Side-chain replacements in a minibinder against a PKD domain-containing protein

The starting design was a 64-residue minibinder modelled against a PKD domain-containing protein from Microbacteriaceae. Nothing here rests on a binding measurement: every structure and every effect was predicted.

Target sequence: MQPDDCRPEDPLTCAGDPTAPADEPVAPVVVTLRDIASFRPSAPENGMEPGGWAIEGLPANFVAGASVQVMSGTLLGQSADVRFTPVGFRWTHSDGGVVESVGPGATWATLGQREFSPTATSHVYASAGEYTVDLSVVVRAEYRFAGSPWRSIAGTLSLAGAPQRVLVGEFDTVLTQGDCLANPSGPGC

Starting binder sequence: GAELKIIEPEDGEYQLILLVWDEEKKTLRITILYFSKDKEKVERLKNSISDETVKELEEYYLAQ

Computed backbone of the complex, before any changes:
């Protein structure tokens, strides 16, 4: 059996074969957070109850407005969706308190709790005064091209809510005359 | 400004408080006007206090 050095099915053995396209596998495309920089999720809402005030020594309840957000756009030259999912919540109070939670919190009414009771996202200011609280929400991102399932993107993003101002009131030290409405002429009235 | 509010700082204990906002000093003062374990008494008192009386109480506590 005398194989010819130039076989029709193997152009490389027939001198002058045009270069075939490269056979090397295409590297997998890894989508990064930089690739989705144009997909801008909305800032979270930095809410509280009572709205904008608190009572010294009693909990105030902080409630984030943040949800899963899906945005459509162009990713790597193709139509795509990006989904941002909140996975962590952090309130930083100007009195030095830090509160972290896996959830956004809820109102006292939604929780079925009395007002001014502790919650997973509450904070107690020990002294009257003017404070601020900053909300940071950690999100993870997923993407999909049309017809494909969601795929994870490594890493997380932090979304900042607008600062919430809190005016903390103190109890009046002359409250021993709690019957002033019943006895207007009483001591301390 | 001033506002009346009923709070329950401990289960079964009710307070009628007056919130007084001092806009000049940027402070909030909180005065306990009445308290009872009987919620209905506290609610009746709150409902009996007119807006005019709230304003008079505000002026009194701001003058302190």
């Amino acid at each position: 059996m005398q194989p010819d050095d130039c076989r029709p099915e193997d152009p490389l053995t027939c001198a002058g074969d045009p270069t075939a396209p490269a056979d090397e596998p295409v590297a997998p495309v890894v989508v990064t957070l930089r690739d989705i920089a144009s997909f801008r999720p909305s800032a979270p809402e930095n809410g509280m109850e009572p709205g904008g005030w608190a009572i010294e020594g009693l909990p105030a309840n902080f409630v984030a407005g943040a949800s899963v957000q899906v945005m459509s756009g162009t990713l790597l030259g193709q139509s795509a969706d990006v989904r941002f999912t909140p996975v962590g919540f952090r309130w930083t109070h100007s009195d030095g308190g830090v509160v972290e939670s896996v959830g956004p919190g809820a109102t006292w009414a939604t929780l079925g709790q009395r007002e001014f009771s502790p919650t997973a996202t509450s904070h107690v200011y020990a002294s009257a005064g003017e404070y601020t609280v900053d909300l940071s929400v950690v999100v993870r991102a997923e993407y999909r091209f049309a017809g494909s399932p969601w795929r994870s993107i490594a890493g997380t993003l932090s979304l900042a809510g607008a600062p919430q101002r809190v005016l903390v009131g103190e109890f009046d030290t002359v409250l021993t005359q709690g019957d002033c409405l019943a006895n207007p002429s009483g001591p301390g009235c | 400004g001033a506002e009346l509010k009923i709070i329950e700082p401990e289960d079964g204990e009710y307070q009628l408080i007056l919130l007084v906002w001092d806009e000049e000093k940027k402070t909030l003062r909180i005065t306990i006007l009445y308290f009872s374990k009987d919620k209905e008494k506290v609610e009746r008192l709150k409902n009996s206090i007119s807006d005019e009386t709230v304003k008079e109480l505000e002026e009194y506590y701001l003058a302190q």

The binder met the target mainly through its first three strands. The third ran beside a target strand, where binder I30 made backbone hydrogen bonds with target E170 and D172 and nestled among target I55, G169, E170 and F171. Nearby, binder R29 formed a salt bridge with target D172, and binder I32 leaned on target F171. Binder L19, W21 and L28 gathered around target W53, with the latter two also reaching target L167.

The first strand and the loop after it faced the target loop carrying R114, E115 and F116, while the binder's helical region touched target L181 and C189. Each design below was made from the template, meaning the best design up to that point, and was compared with it.

Design 1. The replacement I32R, in the loop after the binder's third strand, left the modelled interaction essentially unchanged. Isoleucine had rested against target F171, whereas arginine only grazed target F171 and T176. Elsewhere, binder W21 lost contact with target L167. A close hydrophobic contact at position 32 therefore seemed dispensable in this setting. With nothing gained, the starting design remained the template.

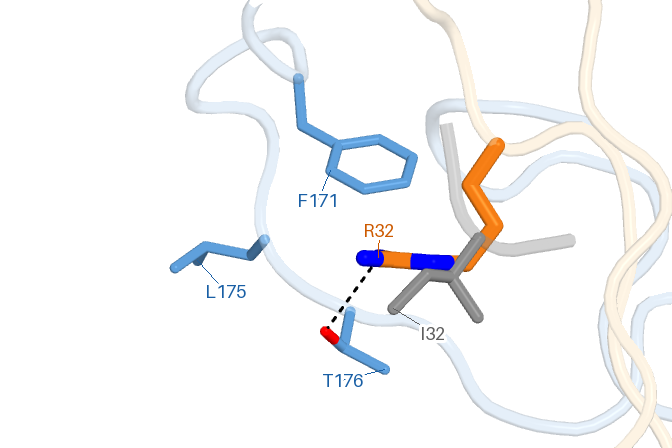
The binder's I32R replacement, with the old side chain in gray, the new one in orange, and target F171, L175 and T176 in blue. In every panel, a dashed line is a polar contact in that particular model; the discussion ignores those that don't recur across predictions.

Design 2. With I30K and L33Y together, the modelled interaction became far weaker. No reliable binding pose emerged, so there were no new contacts to inspect. Binder I30 had occupied a largely nonpolar site beside target I55 and F171, while binder L33, on the fourth strand, had only skimmed target G178, D179 and L181. Burying a lysine charge where the strands paired was the likelier cause, although neither replacement was tested alone. Both were dropped.

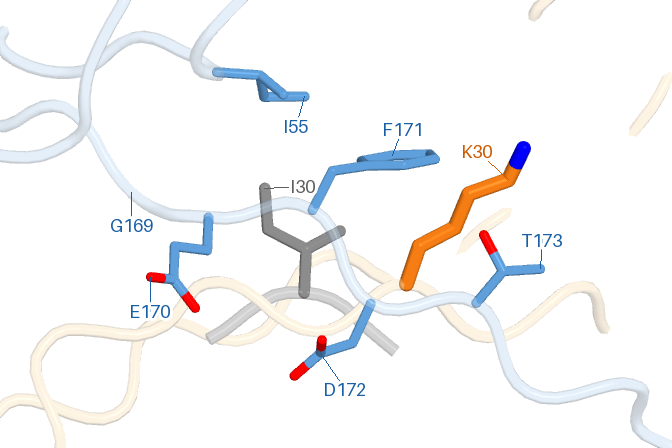
Binder I30K among target I55, G169, E170, F171, D172 and T173.

Design 3. I7T, on the first strand, was expected to reduce affinity greatly. The isoleucine had lain against the ring of target F116, and with threonine the binder could no longer be placed with confidence. Threonine keeps the branched shape but is smaller and carries a hydroxyl, suggesting that this part of the target needed a more substantial nonpolar partner. The template kept I7.

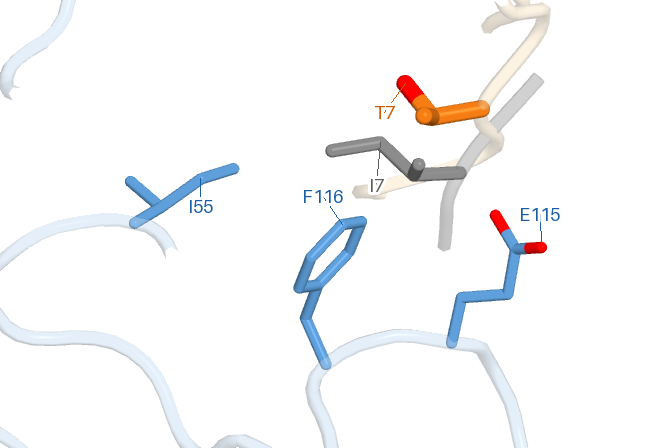
Binder I7T with target I55, E115 and F116.

Design 4. Pairing I32F with L57I, in the second helix, weakened the modelled interaction. Both positions kept their target partners, F171 for binder residue 32 and L181 for binder residue 57, but the pose shifted. Binder K5 left target E115 and F116, and binder E8 lost its backbone hydrogen bond to target R114. Binder I17 gained contact with target F171, and target R165 acquired both a salt bridge to binder E23 and a like-charged neighbour in binder K26. Loosening the first strand may have outweighed the gains, but the blame could not be assigned to either replacement, and neither was kept.

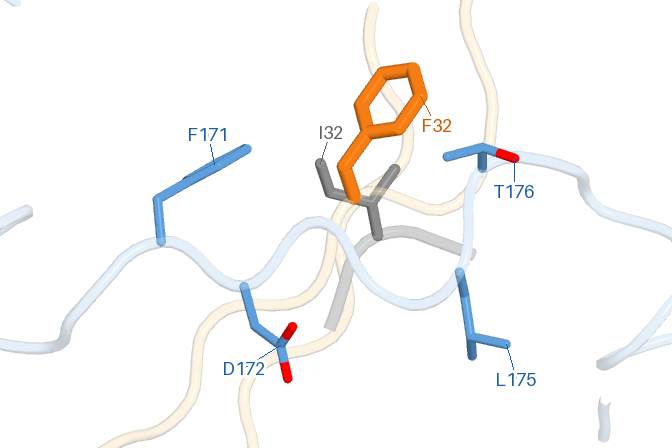
Binder I32F beside target F171, D172, L175 and T176.

Design 5. D11N and L19P were together expected to reduce affinity sharply. Binder D11, in a loop, had formed a salt bridge with target R114, and binder L19, on the second strand, had touched target W53. The new design yielded no trustworthy pose. Asparagine lacks the charge for that bridge, and proline lacks the backbone NH that helps hold a sheet together, so either could have done harm. The template stayed as it was.

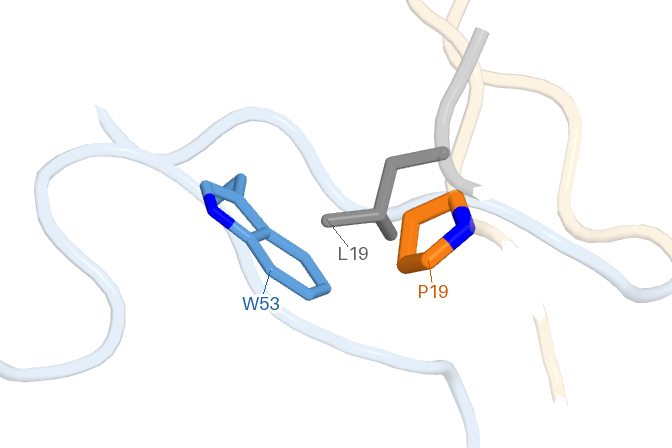
Binder L19P next to target W53.

Design 6. I32Y on its own made the modelled interaction weaker. Tyrosine still met target F171, and binder I17 joined it there. However, binder K5 lost contact with target F116, binder E8 lost its backbone hydrogen bond to target R114, and binder I30 no longer pressed against target E170. The resemblance to design 4 suggested that a rigid ring at position 32 disturbed the wider fit in a way that flexible arginine did not. Isoleucine was retained.

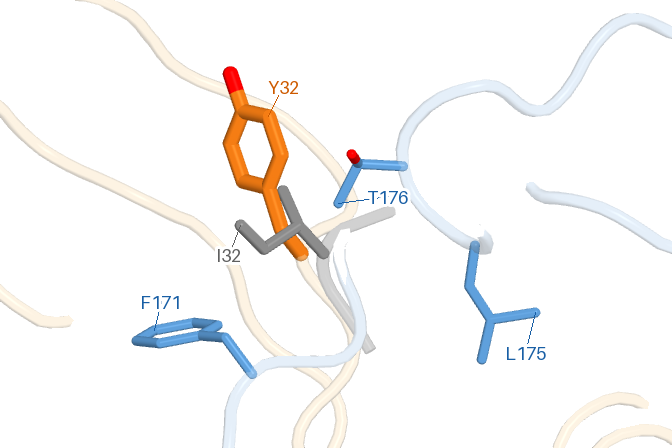
Binder I32Y with target F171, L175 and T176.

Design 7. Q15G, on the second strand, made no appreciable difference to predicted affinity. Glutamine had only brushed target F171, and glycine made no consistent contact with the target. Binder W21 also lost target L167, as it had in design 1. The glutamine side chain apparently contributed little, and the replacement was not carried forward.

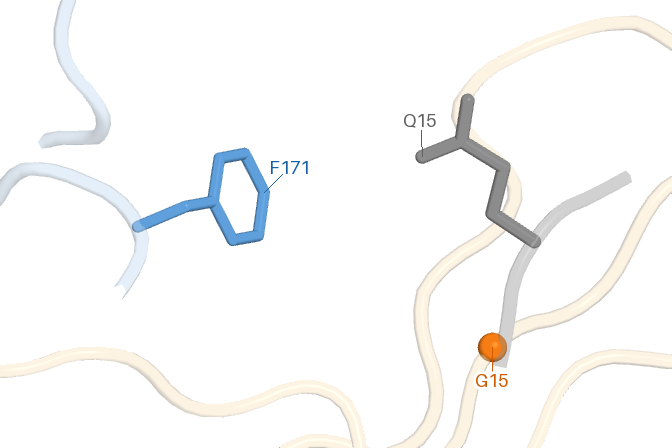
Binder Q15G near target F171.

Design 8. The combination of E3F and E23D was expected to reduce affinity. Neither glutamate had engaged the target consistently, nor did the new aspartate in the loop at position 23. The phenylalanine on the first strand did reach target W53, but binder W21 lost its own contact with that residue, and binder K5 came away from target F116. The new ring may have displaced existing contacts, although its effect was not separated from that of E23D. Both replacements were set aside.

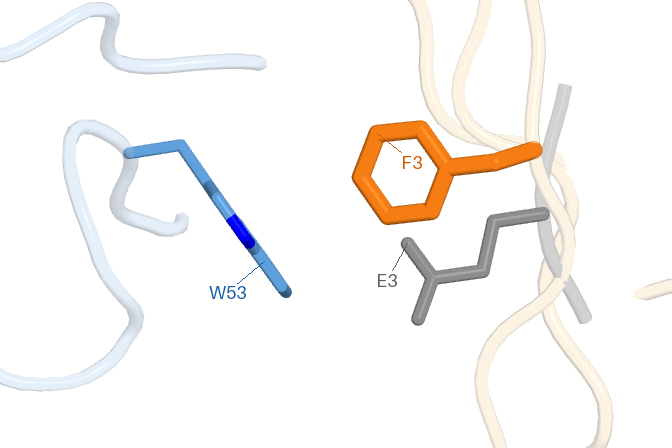
Binder E3F alongside target W53.

Design 9. With W21K, on the second strand, the modelled interaction got stronger. Tryptophan had touched target W53 and L167, while lysine kept only L167. The pose shifted, bringing binder L28 onto target V168, while binder K5 parted from target E115 and F116 and binder I30 lost its backbone hydrogen bond with target E170. A slimmer side chain may have let the binder settle differently, but the contacts alone did not explain the improvement. This design became the template.

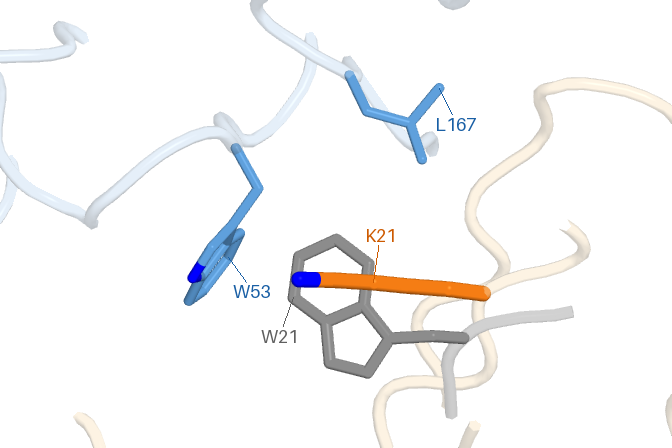
Binder W21K with target W53 and L167.

Design 10. T31P, on the third strand, was expected to enhance affinity. Threonine had rested on target L175, whereas proline made only glancing contact with target D172. The gains came on either side: binder I30 recovered its backbone hydrogen bond with target E170, and binder I32 formed one with target D172. Proline often disrupts strands, but here its restricted backbone may have held its neighbours in a shape suited to pairing with the target. The template now carried W21K and T31P.

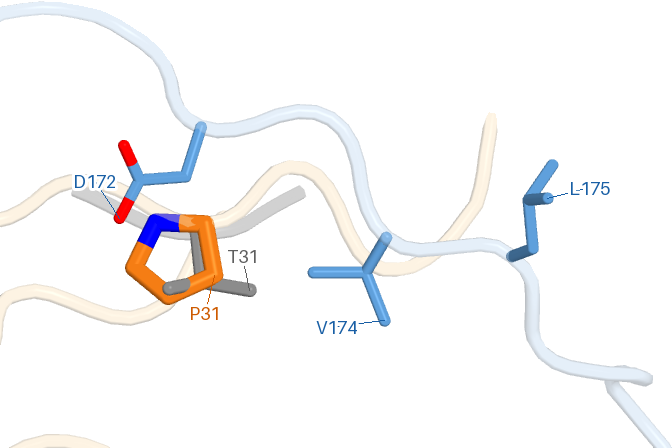
Binder T31P beside target D172, V174 and L175.

Design 11. The replacement L19A weakened the modelled interaction. Alanine still touched target W53, which also gained a hydrogen bond from binder E3 and a contact with binder K21, and binder K5 regained its salt bridge with target E115. Yet the backbone hydrogen bonds gained in design 10 disappeared, as did that between binder P9 and target R114. Leucine's bulk may have maintained a spacing that suited the strand pairing. L19 stayed in the template.

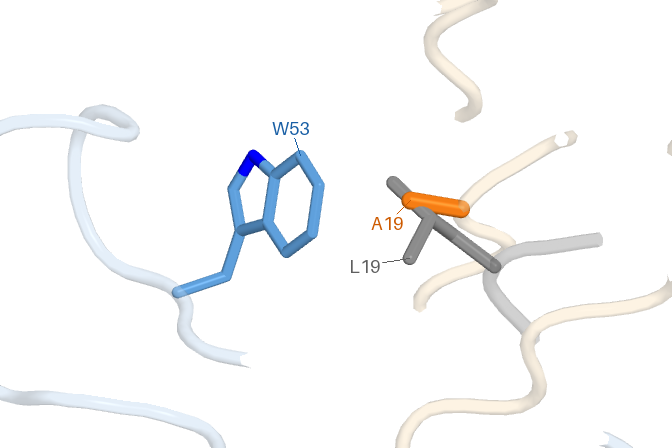
Binder L19A next to target W53.

Design 12. When E10D was combined with L19H, the modelled interaction became much weaker. Binder E10, in a loop, had made only a faint contact with target R114, while binder L19 had sat against target W53. No dependable pose was found for the new design. A polar histidine in place of leucine was the more plausible cause, in keeping with the other results at position 19, but a contribution from E10D could not be excluded. Neither was adopted.

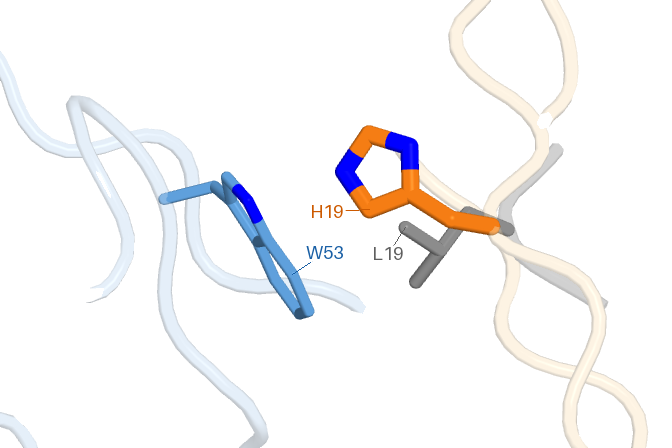
Binder L19H with target W53.

Design 13. K26R, on the third strand, together with I32F was expected to reduce affinity by a large margin. Like the lysine before it, arginine touched target E130 and lay near the positive charge of target R165, and it added a salt bridge to E130. Phenylalanine kept the backbone hydrogen bond with target D172 but lay against target L175 instead of F171. The result fitted the poor showing of aromatic rings at position 32, although these modest contact changes did not explain its size and K26R was never tested alone. The template was unchanged.

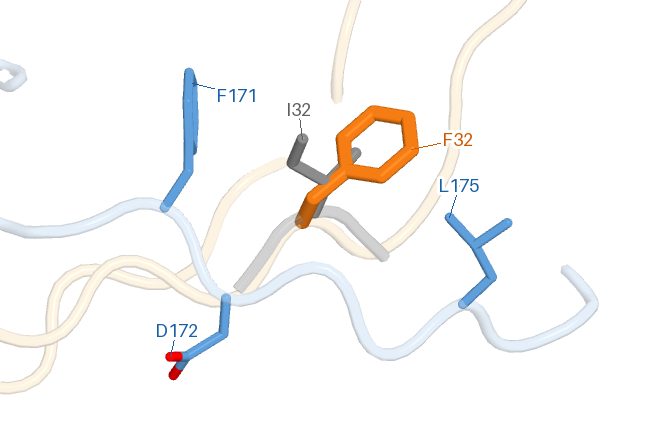
Binder I32F with target F171, D172 and L175.

Design 14. P9M and K21F together strengthened the modelled interaction. On the first strand, methionine gave up the proline's backbone hydrogen bond to target R114 and reached target F171. Phenylalanine at position 21 touched both target W53 and L167, where lysine had met only the latter. Binder K5 returned to target E115 and F116, while binder D11 lost its salt bridge with target R114 and binder K26 left target E130. Better nonpolar coverage of the target's aromatic rings probably outweighed these losses, though neither replacement could be credited alone. Both entered the template.

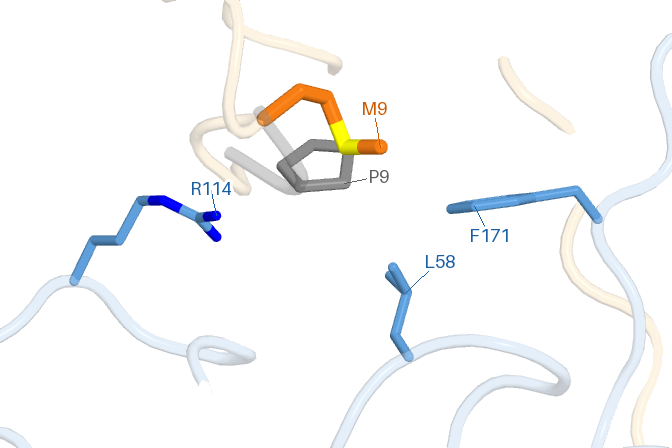
Binder P9M among target L58, R114 and F171.

Design 15. F21P left the modelled interaction far weaker. Phenylalanine had spanned target W53 and L167, but proline scarcely reached L167. Binder K5 again lost target E115 and F116, and binder I32 lost its backbone hydrogen bond with target D172. Binder K26 returned to target E130, and binder E23 formed a salt bridge with target R165 while approaching the like charge of E130. Proline probably distorted the second strand as well as removing nonpolar surface, and it was not kept.

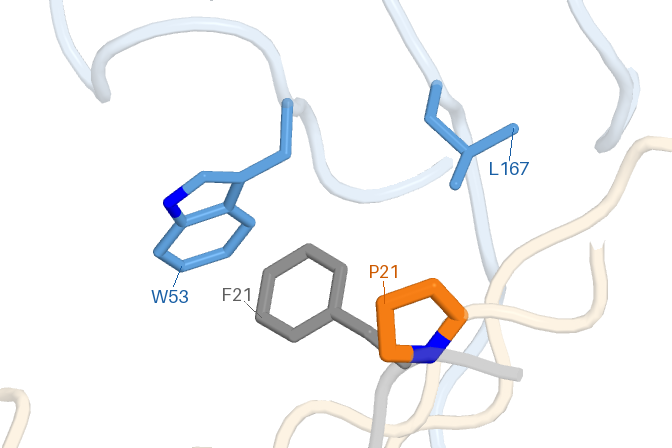
Binder F21P with target W53 and L167.

The best design overall was design 14, which differed from the start by P9M, W21F and T31P. Its predicted interaction was far stronger than that of the starting design, and its interface was modelled with confidence.

Final binder sequence: GAELKIIEMEDGEYQLILLVFDEEKKTLRIPILYFSKDKEKVERLKNSISDETVKELEEYYLAQ

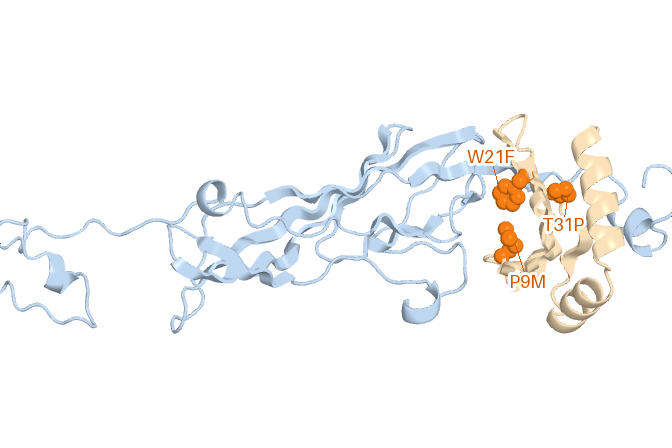
The whole final complex, with the target in pale blue, the binder in pale orange, and the side chains changed by P9M, W21F and T31P as orange spheres.

The predictions favored a binder that paired its backbone with target E170 and D172 and covered the surrounding aromatic residues with nonpolar side chains. Binder I30 and I32 supplied the pairing, apparently helped by proline between them, and binder R29 added a salt bridge to target D172. Binder I7 covered target F116 and joined binder M9, I30 and I32 around target F171. Binder L19, F21 and L28 covered the patch formed by target W53 and L167. At binder position 21, lysine was preferred to tryptophan, and phenylalanine did better still when accompanied by M9.

The predictions disfavored threonine at binder position 7, alanine at 19, proline at 21 and aromatic rings at 32. Lysine at 30 and proline or histidine at 19 also looked unsuitable, though each was seen only alongside another replacement. An added salt bridge or aromatic contact was no guarantee of higher predicted affinity, so each replacement was best judged by what happened across the whole interface.